Q: The target is a NIPSNAP domain-containing protein from Nocardia nova, possibly just one domain of it: MTNPIRGPGLRRLHANPHAATSVRRPAPYPAVAAIDRDRTMSDRRQYEIRRYRATPGQMGALLQRFRTHTAAILDRHMIRSVGYWVEHDDPDVLVYLVVHDGDPATNWSGFYADRDWIRAKEESEKAAGCALTTEVRTTMLSPVTGLPPFDSV

The starting binder is a nanobody, numbered sequentially along its chain: QVQLQESGGGLVQAGGSLRLSCAASGSISNFHMMGWYRQAPGKQRELVAAIMDDGLLVYANSVKGRFTISRDNAANTVYLQMNSLKPEDTAVYYCNVEKYSRRTGSQNYWGQGTQVTVSS

Where does it sit?

A: Its CDR2 lies against the target's helical surface around A105, W108, S109 and Y112, while CDR1 and CDR3 meet the stretch from T133 to V136, mostly strand. Every structure and outcome here is a computed prediction, untested by experiment. Mutations are always in the binder, and the residues they contact are the target's.

Q: The first mutant has L to E at position 56, Y to G at position 100 and G to D at position 105. What do the original residues touch?

A: L56 in CDR2 rests on A105 and W108. In CDR3, Y100 lies against T134 and E135 and hydrogen-bonds to the V136 backbone, while G105 grazes the target. The modelled interaction gets much weaker, with no reliable pose. A charge on a nonpolar patch may hurt, but the three effects cannot be separated.

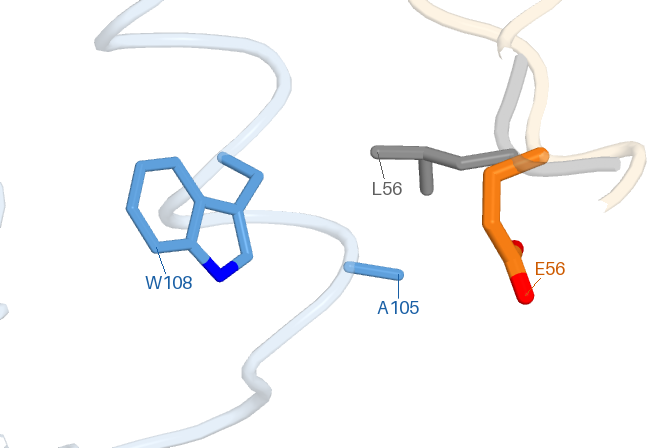
L to E at position 56, overlaid on the earlier pose near A105 and W108, with the old side chain gray, the new one orange and target residues blue. Here and below, any dashes link polar atoms that lie close in one sampled model; the discussion ignores those that don't recur across predictions.

Q: What about D to L at position 54, V to F at position 58 and R to N at position 102?

A: In CDR2, D54 brushes T138 and V58 contacts S109 and Y112; in CDR3, R102 forms a salt bridge with E135. Together the mutations greatly weaken the modelled interaction, leaving the pose uncertain. Phenylalanine may crowd the helix, and asparagine cannot keep the bridge.

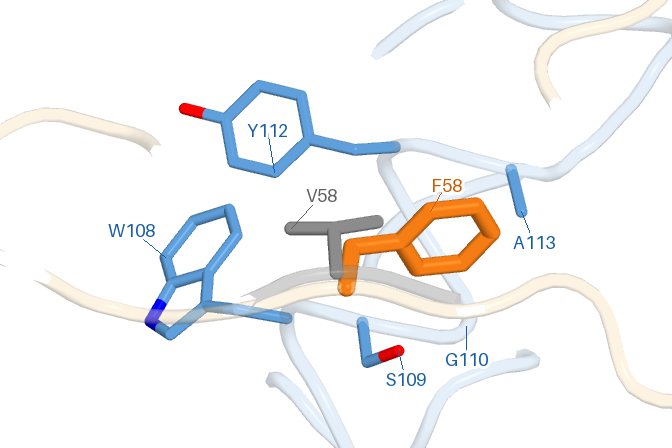
V to F at position 58, overlaid on the earlier pose near W108, S109 and Y112.

Q: And D to Q at position 53, E to D at position 98 and R to Y at position 102?

A: D53 in CDR2 has no consistent contact. E98 in CDR3 pairs with K121, close to the like-charged E125, and R102 pairs with E135. The modelled interaction is far weaker, with no dependable placement. Shortening one charged side chain and neutralizing another could cost both salt bridges.

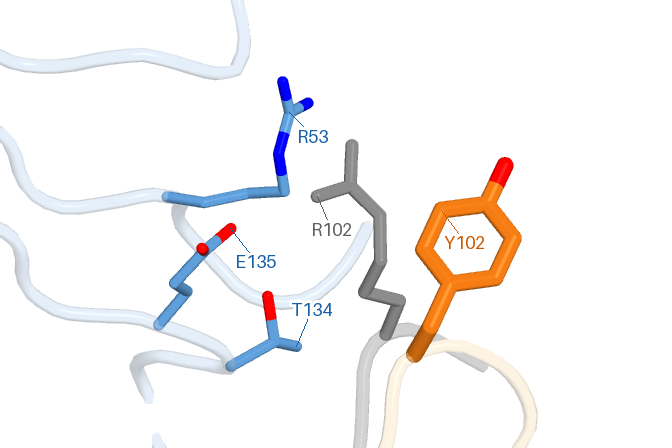
R to Y at position 102, overlaid on the earlier pose near R53, T134 and E135.

Q: What does Y to E at position 100 do alone?

A: It replaces the ring lying along T134 and E135, and the modelled interaction gets stronger. The pose shifts, and E100 forms a salt bridge with R137 while resting against E135. That pairing probably outweighs the repulsion from E135. This becomes the best design so far.

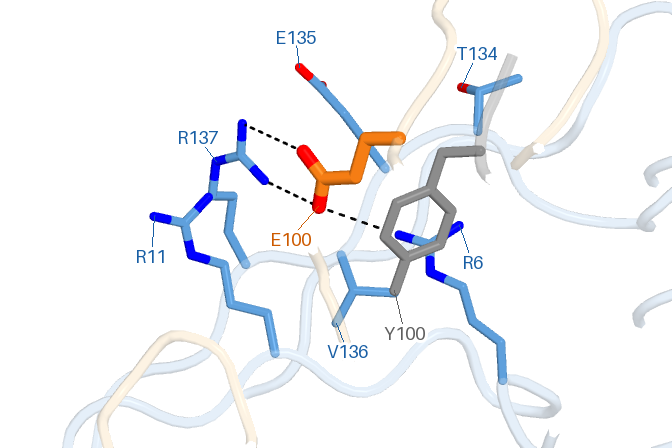
Y to E at position 100, with target residues T134 through R137.

Q: Building on that, what about H to E at position 32 with D to S at position 54?

A: H32 in CDR1 sits on V136, and D54 now grazes R12. The modelled interaction weakens sharply, and no pose is trustworthy. The contacts offer no clear explanation.

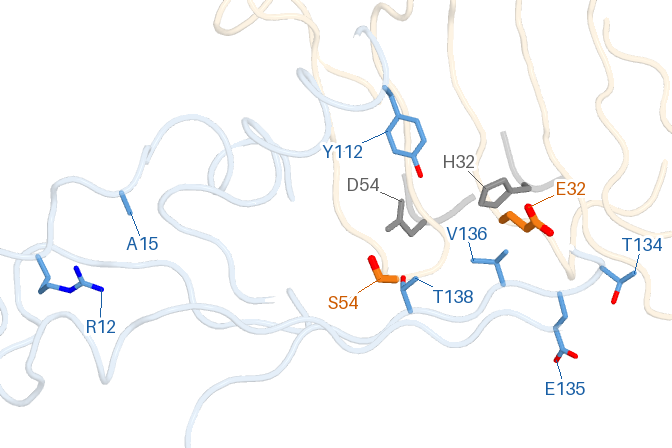
H to E at position 32 and D to S at position 54, with target residues including R12, V136 and T138.

Q: And H to E at position 32 by itself?

A: Only the histidine on V136 is replaced. The modelled interaction is again much weaker, without a reliable pose. In this background glutamate alone is enough to do the damage, perhaps because its charge is poorly accommodated beside the valine.

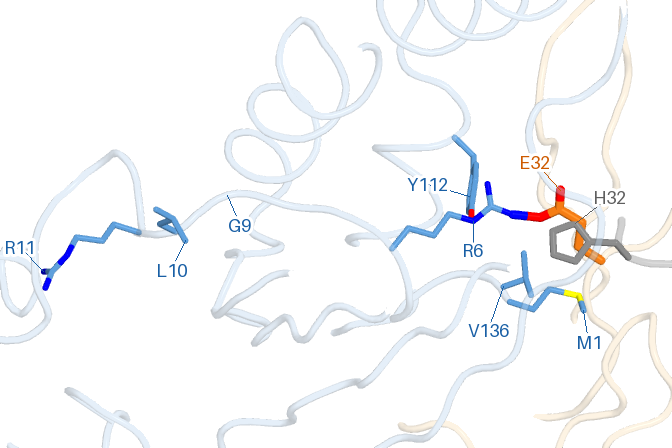
H to E at position 32, with target residues including Y112 and V136.

Q: How about L to I at position 57 and R to I at position 103?

A: L57 in CDR2 only skims S109, as R103 in CDR3 does P56. The modelled interaction gets far weaker, and the binder's placement is unclear. Such light contacts do not account for it.

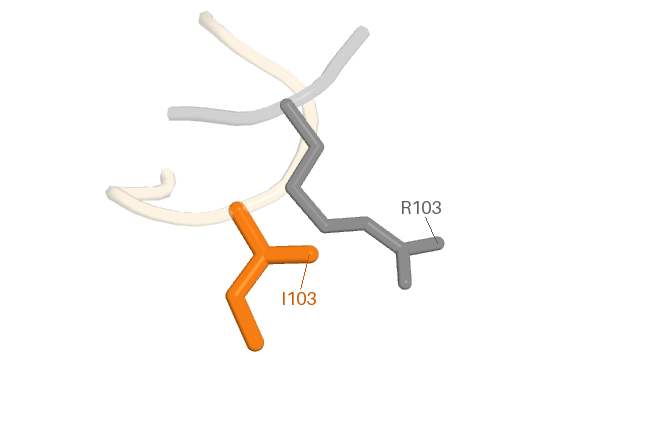
R to I at position 103, overlaid on the earlier pose, with no target residue near enough to draw.

Q: What follows from V to H at position 58, N to W at position 96 and R to Y at position 102?

A: V58 touches S109 and Y112, N96 in CDR3 has no regular partner, and R102 pairs with E135. The result is a much weaker modelled interaction with no settled pose. The lost charge or either bulky newcomer at 58 and 96 could be responsible.

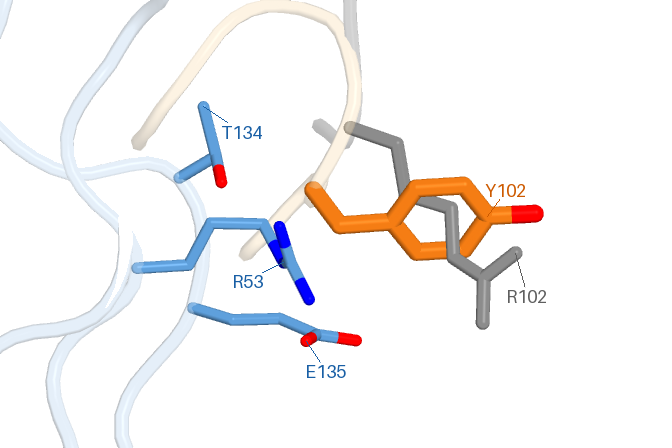
R to Y at position 102, overlaid on the earlier pose beside R53, T134 and E135.

Q: And V to I at position 58?

A: The valine sits against S109 and Y112. The modelled interaction stays about the same. Although the pose shifts, isoleucine touches the same residues, so its extra carbon seems to add little here. The mutation is not kept.

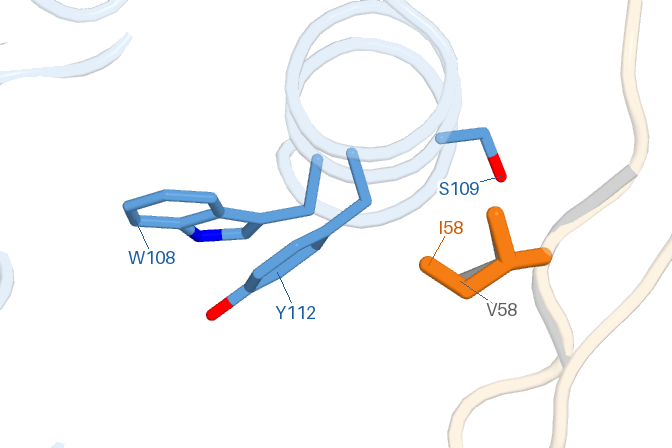
V to I at position 58 near W108, S109 and Y112, with the old binder overlaid on the new pose.

Q: What about V to L at position 58 with Y to Q at position 59?

A: Alongside V58 on the helix, Y59 lightly touches S109 and A113. The modelled interaction becomes much weaker, with no credible pose. Leucine branches farther from the backbone than valine and may fit poorly, though losing the tyrosine could also matter.

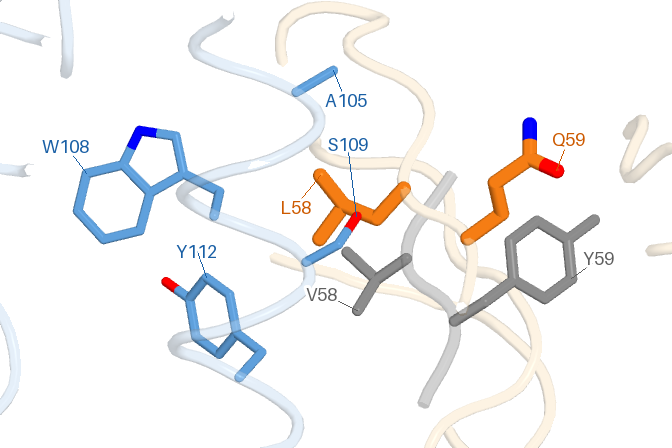
V to L at position 58 and Y to Q at position 59, near A105, W108, S109 and Y112.

Q: How does a mutant with H to E at position 32, M to L at position 52 and D to S at position 54 fare?

A: H32 rests on V136, M52 in CDR2 rests on Y112, and D54 grazes R12. The modelled interaction gets much stronger, and all three are carried forward. In a shifted pose, L52 contacts both W108 and Y112. E32 keeps V136 and hydrogen-bonds to T133 and the E135 backbone, while S54 brushes T138. D53 gains contacts with V136 and the T138 backbone, and the framework loses its links to R115 and R119.

The same mutant without L52 was far weaker in the model, so leucine makes the difference in this combination, perhaps by seating the binder where E32 finds partners.

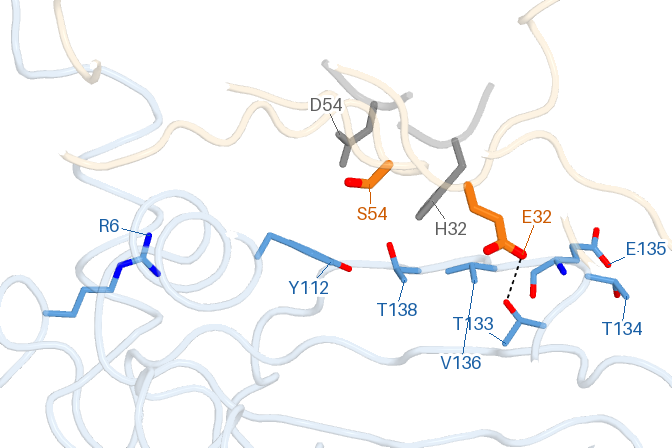
H to E at position 32 and D to S at position 54, with Y112, T133, E135, V136 and T138.

Q: From there, what about L to V at position 56 and R to N at position 103?

A: L56 contacts A105 and W108, and R103 skims P56. A far weaker modelled interaction results, with the pose in doubt. Valine may be too short to reach the helix, but its effect is not isolated.

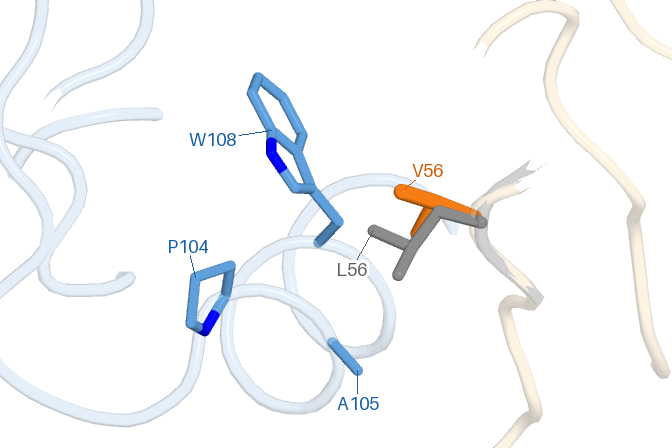
L to V at position 56, overlaid on the earlier pose near P104, A105 and W108.

Q: And V to L at position 58 with R to H at position 102?

A: V58 now lies on W108 and S109, and R102 pairs with E135, near the target's like-charged R53. The modelled interaction weakens greatly and has no reliable pose. Leucine's shape is suspect again, as is histidine, which is shorter than arginine and mostly uncharged.

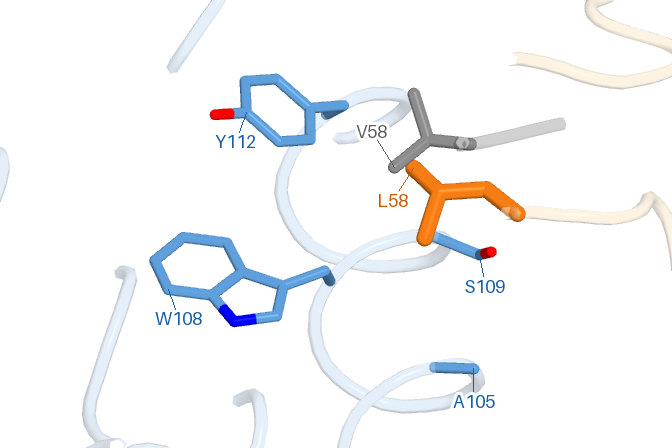
V to L at position 58, with A105, W108, S109 and Y112.

Q: What happens with M to L at position 34 and V to I at position 58?

A: M34 in CDR1 has no steady contact, while V58 touches W108 and S109. The modelled interaction gets stronger, making this the best design so far. L34 stays clear of the target, and I58 adds A105. Nearby, L56 trades W108 for P104, while D53 settles against T138. Isoleucine may fill this pose better, but it made little difference earlier, and L34 could contribute indirectly.

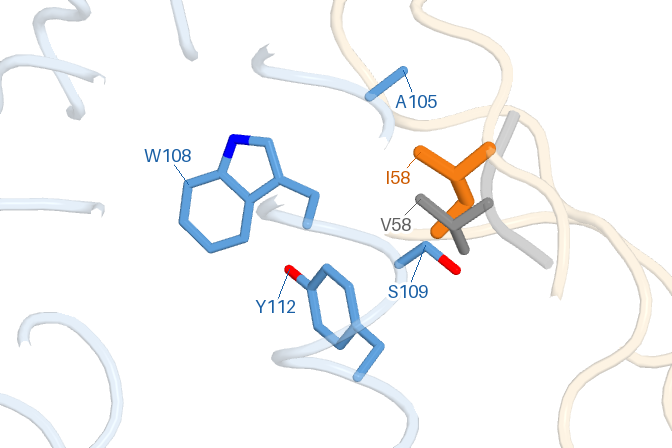
V to I at position 58, with A105, W108, S109 and Y112.

Q: What about D to Q at position 53, L to W at position 57 and Y to L at position 59?

A: D53 touches V136 and T138, hydrogen-bonding to the latter's side chain and backbone. L57 grazes A105, and the Y59 backbone bonds to S109. The modelled interaction gets weaker. W57 and L59 keep those contacts, but Q53 reaches R137 and loses its hold on the T138 side chain. That loss may outweigh contacts gained elsewhere, though all three mutations could play a part.

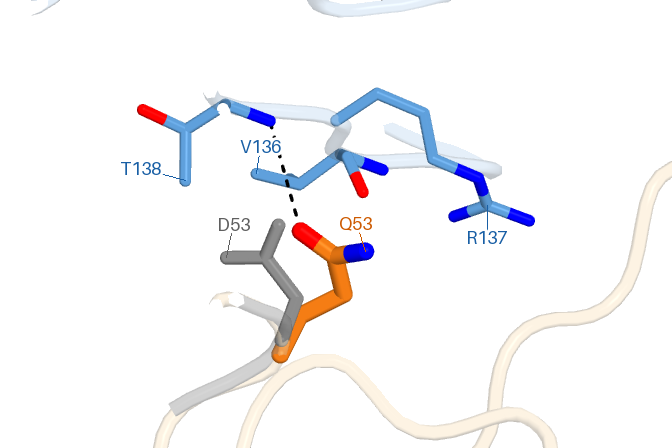
D to Q at position 53, with V136, R137 and T138.

Q: And E to L at position 32?

A: E32 hydrogen-bonds to T133 and rests on V136. The modelled interaction is essentially unchanged, and glutamate stays. Leucine keeps V136 but loses the bond, and the binder's S106 loses one to the T133 backbone. Better nonpolar packing may compensate.

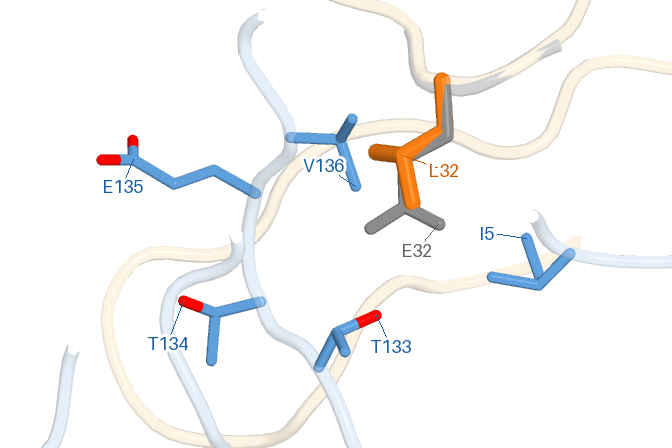
E to L at position 32, with target residues T133 through V136.

Q: Which design is best overall?

A: It carries E32, L34, L52, S54, I58 and E100, with a confidently predicted interface and a far stronger modelled interaction than the start: QVQLQESGGGLVQAGGSLRLSCAASGSISNFEMLGWYRQAPGKQRELVAAILDSGLLIYANSVKGRFTISRDNAANTVYLQMNSLKPEDTAVYYCNVEKESRRTGSQNYWGQGTQVTVSS

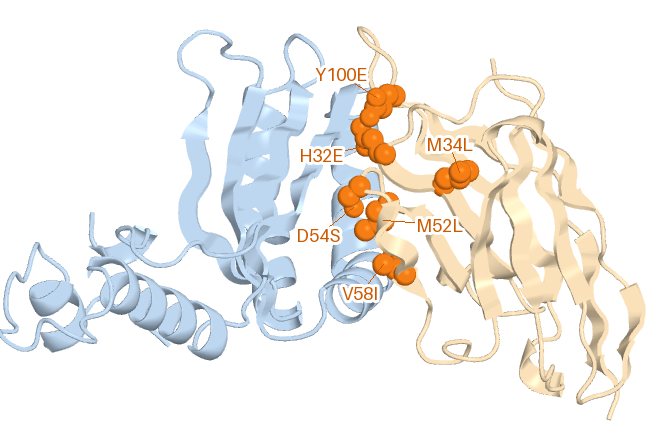
The final complex, with the target pale blue, the binder pale orange and side chains that differ from the start as orange spheres.

Q: What does this target want from a binder?

A: The predictions favor aliphatic side chains against the target's helix: leucine at 52 on W108 and Y112, leucine at 56 by P104 and A105, and isoleucine or valine at 58. Along the strand, they favor glutamate at 100 for R137 and aspartate at 53 for T138. With L52 present, position 32 can cover V136 with either glutamate or leucine. The binder's E98 pairs with K121, and the backbones of its S101 and S106 bond to T134 and T133.

They argue against glutamate at 32 while methionine remains at 52. They also disfavor leucine or rings at 58, charged or shorter residues at 56, and replacing R102 or R103, though those changes appear only alongside other mutations.